Mutating a minibinder against a Megasphaera DUF1653 domain-containing protein

The starting design is a 68-residue minibinder that lays a β-sheet against strands and loops of its target, a DUF1653 domain-containing protein from Megasphaera. All structures and binding outcomes here are computed predictions, with nothing measured in an assay.

Starting design: MKIRIHRENGGYTLSHQREDEFVLLEVNPEGQAKVYRSTPEGVDVSPNPAVKLTTEEDAVAFFEEIIA

Target, possibly one domain of the full protein: MSQVKLHQMEGRFAFLDFDGYYQPMKALIQQMSDEGFVDEDWADAVPFLPSFAALTAFVLGRDLPRPGETWRHFKNYMYRILDLADDAETGETYVVYKTLYGEYRDFIRPLDMFLSEVDHDKYPDVRQKWRFEKTAGLCSWNPAISSQYLKK

In the middle of the interface, binder Phe22, Leu24 and Tyr36 cover a hydrophobic patch around target Met78, Leu100 and Tyr101. Polar contacts surround it: binder Glu26 and Glu41 form salt bridges with target Arg80 and Arg127, and binder Ser38 and Thr39 hydrogen-bond to target Arg72. Each design below is compared with the parent sequence, meaning the best one up to that point.

With Glu21Ser and Leu24Phe, the binder is predicted to bind less tightly. Both lie on its third strand, where Glu21 only grazes target Asn76 and Leu24 rests on target Leu100. The mutant has no reliable pose. A phenyl ring may be too bulky at 24, but the two mutations cannot be separated.

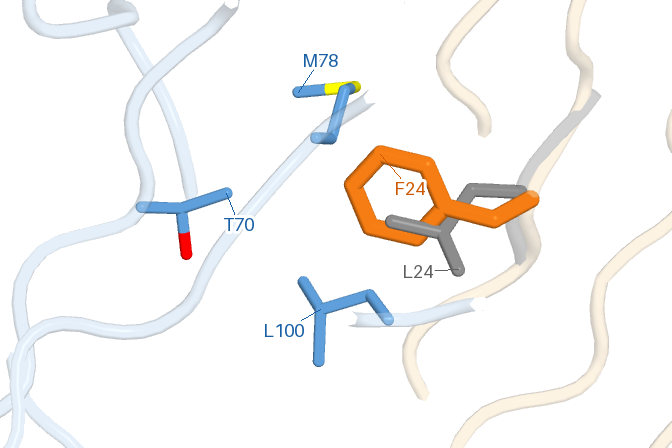
Leu24Phe, overlaid on the parent's pose, near target Thr70, Met78 and Leu100, with the old side chain gray, the new one orange and target residues blue. Dashes in these pictures mark polar contacts in a single prediction; only those that persist from model to model count as bonds in the text.

Predicted binding after Pro49Ser and Thr54Lys is worse than that of the parent sequence. Neither of these binder loop residues has a steady hold on the target, so their contacts do not explain why the mutant's placement becomes uncertain.

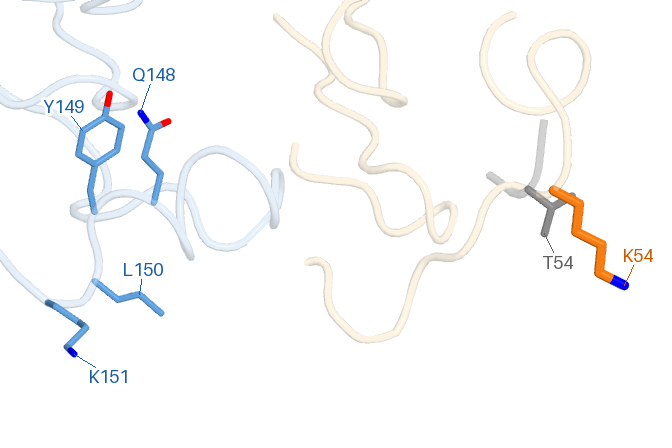
Thr54Lys with target Gln148, Tyr149, Leu150 and Lys151.

Set against the parent sequence, Leu24Ile with Lys52Thr is computed to be worse, and no dependable pose emerges. Binder Lys52 is a loop residue without lasting target contacts. Suspicion therefore leans toward position 24, where isoleucine branches closer to the backbone and may fit target Leu100 differently.

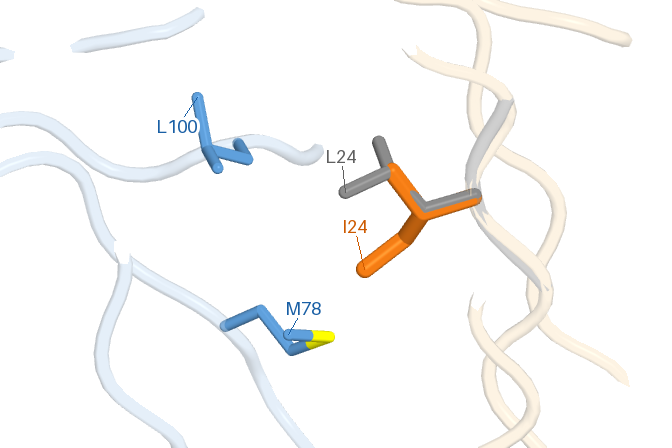
Leu24Ile, overlaid on the parent's pose, beside target Met78 and Leu100.

Given Val43Leu, affinity is expected to increase. On the binder's fifth strand, valine touches only target Arg72, whereas the longer leucine also reaches Met78 and Thr135, probably extending the hydrophobic contact area. The pose shifts: binder Leu24 gains target Met78 and binder Asn9 meets target Trp141, while binder Arg4 leaves target Gly102 and binder Glu41 loses its salt bridge. This design becomes the parent sequence.

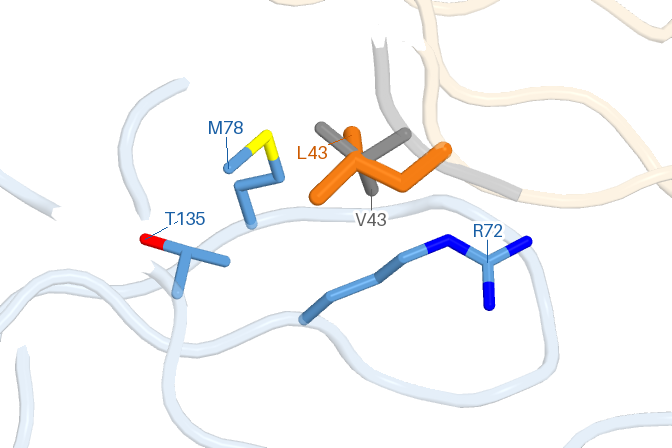
Val43Leu with target Arg72, Met78 and Thr135.

With Lys34Leu, the modelled binder holds the target about as tightly as before. On the fourth strand, lysine hydrogen-bonds to the backbone of target Ala136 and lies against Leu138. Leucine gives up that bond but covers both Gly137 and Leu138, which looks like an even trade. The parent sequence is unchanged.

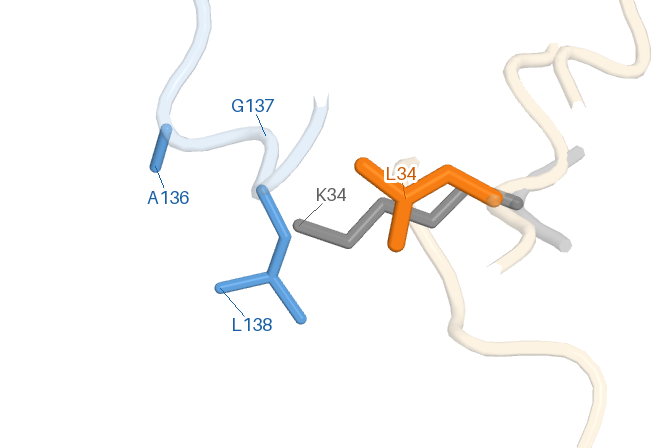
Lys34Leu with target Ala136, Gly137 and Leu138.

Binding after His6Ile and Phe22Tyr is predicted to be far worse than the parent's, with no trustworthy pose. In the parent, binder His6 on the first strand leans on target Lys98 and Tyr104, and binder Phe22 sits against target Tyr77, Met78 and Tyr101. Either the loss of the histidine ring or the added hydroxyl could be disruptive.

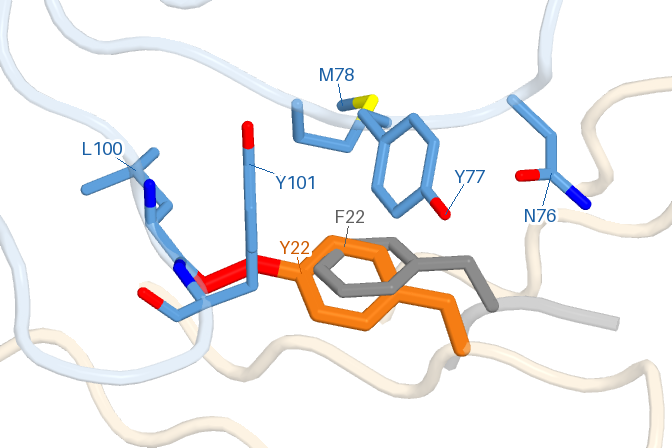
Phe22Tyr with target Asn76, Tyr77, Met78, Leu100 and Tyr101.

Relative to the parent sequence, Phe22Tyr with Leu43Ile is computed to be far worse, and the binder cannot be placed reliably. Both positions touch target Met78 in the parent. The recurrence of Tyr22 hints that its hydroxyl fits poorly, though isoleucine may also lack leucine's reach at 43.

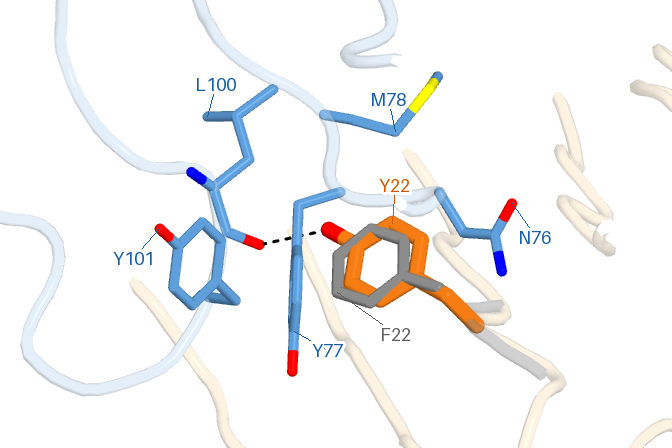
Phe22Tyr among target Asn76, Tyr77, Met78, Leu100 and Tyr101.

Under Glu30Asp, predicted affinity decreases. This binder loop glutamate hydrogen-bonds to target Ser140, and aspartate, one carbon shorter, keeps no steady contact. Binder Glu26 also leaves target Leu138, and binder Lys34 loses its bond to target Ala136. The charge is the same, so reach seems to be what matters.

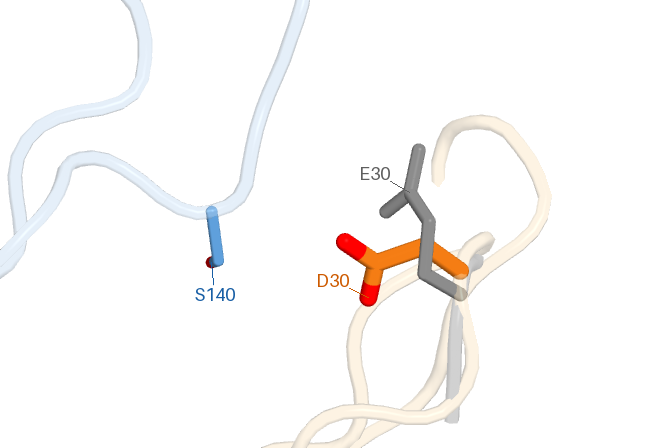
Glu30Asp with target Ser140.

With His6Ile and Thr13Phe, the binder is predicted to bind less tightly. Its residue 6 keeps target Tyr104 but exchanges Lys98 for Leu100. On the second strand, Phe13 presses against target Arg80 and Leu100, which threonine only brushes, while binder Glu26 loses its hydrogen bond to target Thr70. The added hydrophobic contact brings no net benefit.

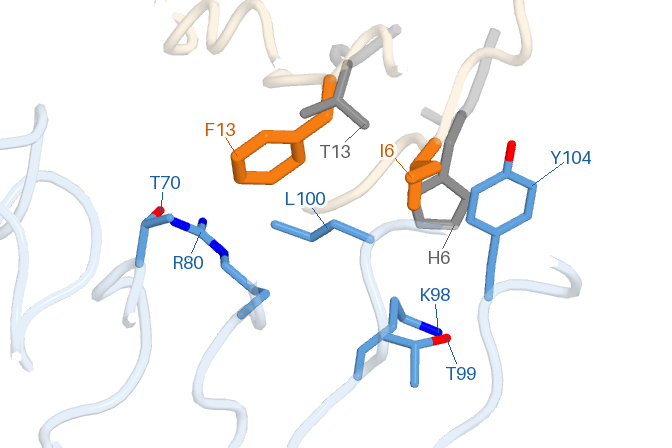
His6Ile and Thr13Phe with target Thr70, Arg80, Lys98, Leu100 and Tyr104.

Modelled binding after His6Ile alone is worse than that of the parent sequence. Isoleucine keeps target Lys98 and Tyr104 and adds Leu100, but binder Gln17 loses target Tyr77 and binder Phe22 loses target Met78. A local gain apparently disturbs the seating elsewhere. The loss is milder than when Phe22Tyr accompanies it, which further implicates Tyr22.

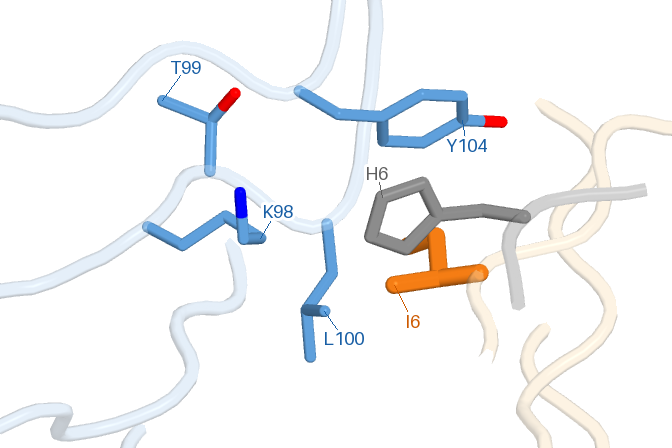
His6Ile with target Lys98, Thr99, Leu100 and Tyr104.

Compared with the parent sequence, Arg4Asn with Leu43Gln is computed to be far worse and yields no credible pose. Asparagine cannot reproduce the salt bridge from binder Arg4 to target Glu103, and glutamine puts a polar amide where leucine meets target Arg72, Met78 and Thr135. Either could be responsible.

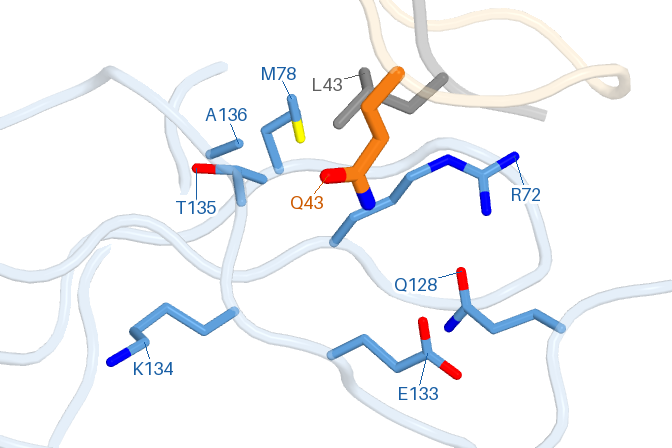
Leu43Gln with target Arg72, Met78, Thr135 and their neighbors.

Given Ser15Arg and Leu24Phe, affinity is expected to fall sharply. In the parent, binder Ser15 hydrogen-bonds to the backbone of target Leu100, and binder Leu24 nestles against target Met78 and Leu100. Enlarging both may crowd this spot, although the mutant's pose is too uncertain to show it.

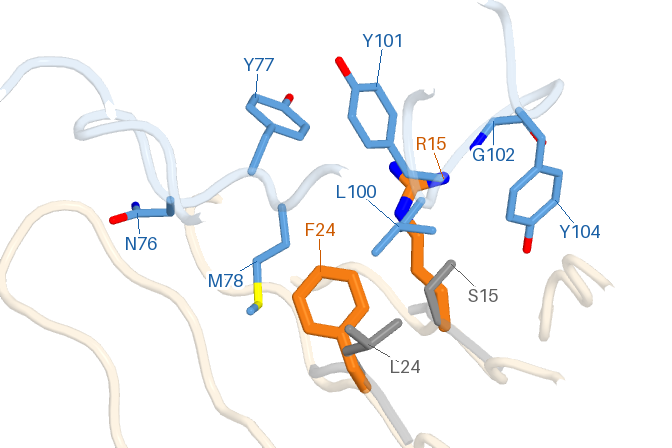
Leu24Phe and Ser15Arg, overlaid on the parent's pose, near target Met78, Leu100, Tyr101 and Tyr104.

With Glu26Val and Ser38Glu, the binder is predicted to bind far less tightly and has no settled pose. Valine cannot make binder Glu26's salt bridge to target Arg80 or its hydrogen bonds to Thr70 and the Leu138 backbone. Glutamate may be too long to replace binder Ser38, which bonds to target Arg72 and the Asn76 backbone. Their shares of the loss are unknown.

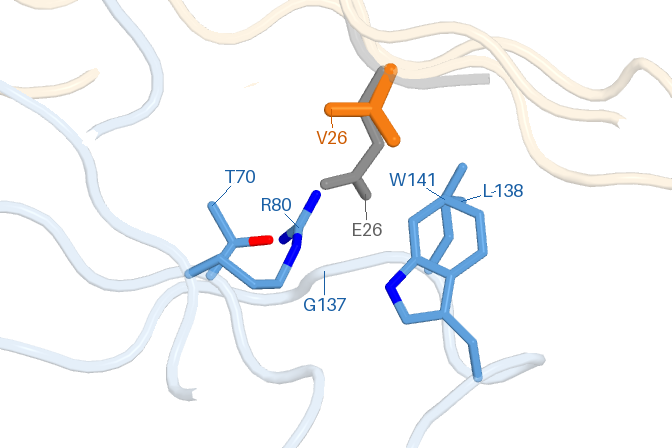
Glu26Val, overlaid on the parent's pose, with target Thr70, Arg80, Leu138 and Trp141.

Computed binding after Phe22Asn and Leu43Val is far worse than the parent's, and no convincing pose is found. The pair undoes the earlier gain at 43 and puts a short amide at 22. Shortening both side chains plausibly leaves target Met78 poorly covered.

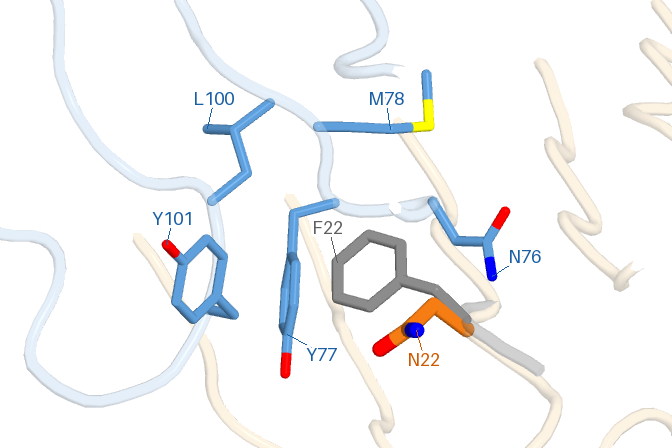
Phe22Asn, overlaid on the parent's pose, near target Tyr77, Met78, Leu100 and Tyr101.

Against the parent sequence, His6Ile with Glu26Asn is predicted to be worse. Shorter and uncharged, binder Asn26 only skims target Thr70, Arg80, Leu138 and Trp141, all of which glutamate engages. Binder Gln17 again loses target Tyr77. Since His6Ile is unfavorable alone, the cost of Asn26 remains unclear.

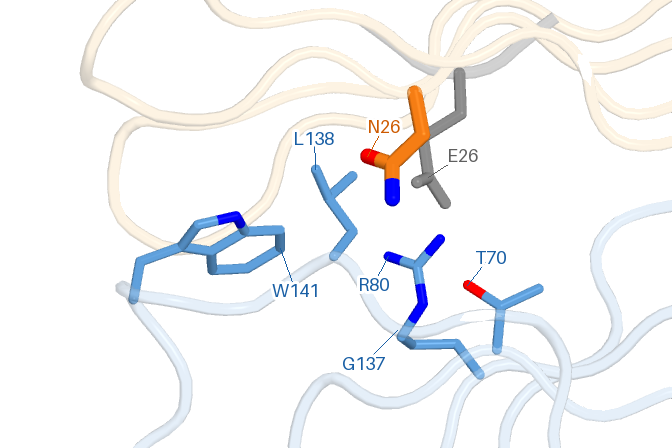
Glu26Asn with target Thr70, Arg80, Leu138 and Trp141.

Under Asn28Met and Glu41Trp, predicted affinity drops steeply, leaving no reliable pose. In the parent, binder Asn28 on the third strand lies against target Leu138 and Trp141, and the loop residue Glu41 hardly reaches target Arg127. Both replacements are larger and more hydrophobic, but the contacts do not reveal which is at fault.

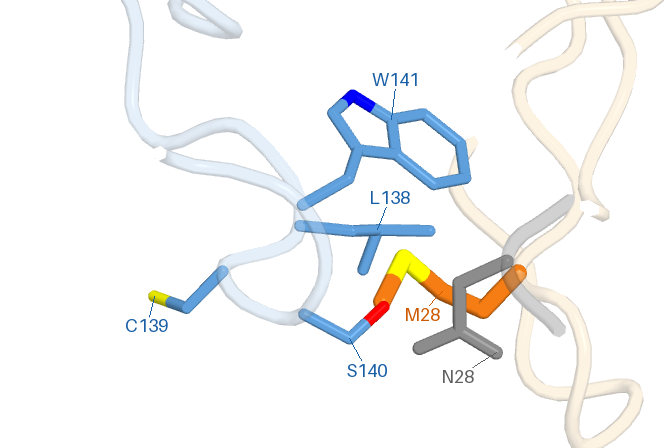
Asn28Met, overlaid on the parent's pose, with target Leu138, Cys139, Ser140 and Trp141.

With Phe22Gln and Val45Glu, the binder is predicted to bind more tightly. Gln22 gives up target Tyr101 but stays against Tyr77 and Met78 and hydrogen-bonds to the backbone of Met78 and Leu100, which asparagine may be too short to do. On the fifth strand, where Val45 has no steady contact, Glu45 reaches target Thr135 and Ala136 and bonds to the latter's backbone. Target Tyr77 trades its contacts with binder Gln17 for a bond to the backbone of binder Arg18. Either mutation could drive the gain, and both enter the parent sequence.

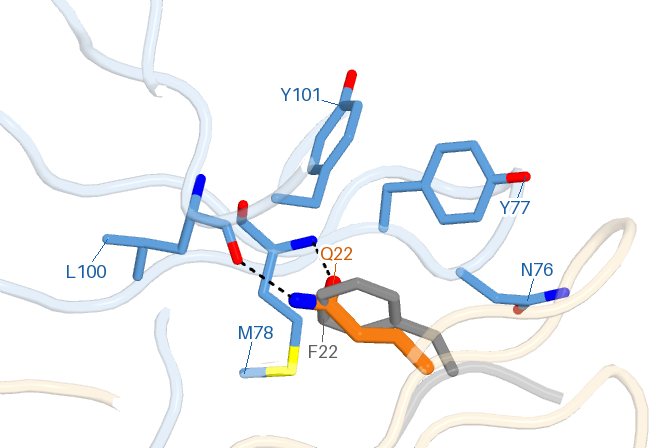
Phe22Gln with target Asn76, Tyr77, Met78, Leu100 and Tyr101.

Predicted binding after Thr13Val and Lys34Leu is better than that of the parent sequence. Val13, similar in size to threonine but nonpolar, settles against target Tyr104. Leu34 stays on target Gly137 and Leu138, while the hydrogen bond to the Gly137 backbone passes from binder Lys34 to Glu45. Likewise, binder Tyr36 replaces Glu26 as the partner of target Thr70. Lys34Leu is about neutral in an earlier parent, which hints at Val13, but neither is tested alone in this one. Both are kept.

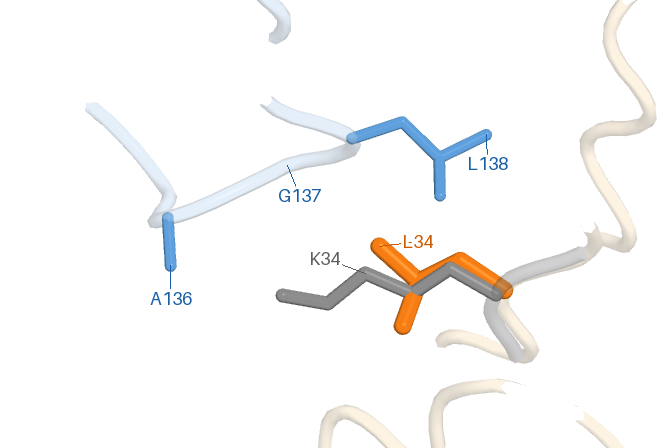
Lys34Leu beside target Ala136, Gly137 and Leu138.

That design is the best overall. It carries Thr13Val, Phe22Gln, Lys34Leu, Val43Leu and Val45Glu, has a confidently modelled interface, and is predicted to bind far better than the starting design.

Final design: MKIRIHRENGGYVLSHQREDEQVLLEVNPEGQALVYRSTPEGLDESPNPAVKLTTEEDAVAFFEEIIA

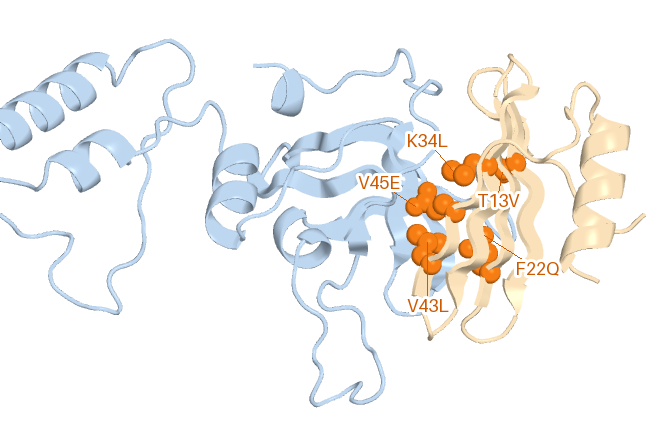
The final complex, with the target pale blue, the binder pale orange and side chains that differ from the start as orange spheres.

For this target, the predictions favor a well-fitted hydrophobic center. Binder Leu24 and Tyr36 cover the area around target Met78, and leucine at 43 reaches target Arg72 and Thr135, the only gain traced to a single mutation. Valine at 13 suits target Tyr104, while 34 accepts leucine or lysine.

Around that center, the predictions favor polar side chains of the right length. Binder Gln22 and Glu45, favored as a pair, bond to the target's backbone, as do the small Ser15 and Ser38. Binder Arg4 complements target Glu103, and binder Glu8 and Glu26 complement target Arg80. Histidine is preferred to isoleucine at 6, and glutamate to aspartate at 30.

The predictions argue against tyrosine or asparagine at 22, phenylalanine or isoleucine at 24, bulky residues at 15 and 38, and removing the charge at 26 or the leucine at 43. Most of these warnings come from paired mutations, so they are less certain than those at 6 and 30.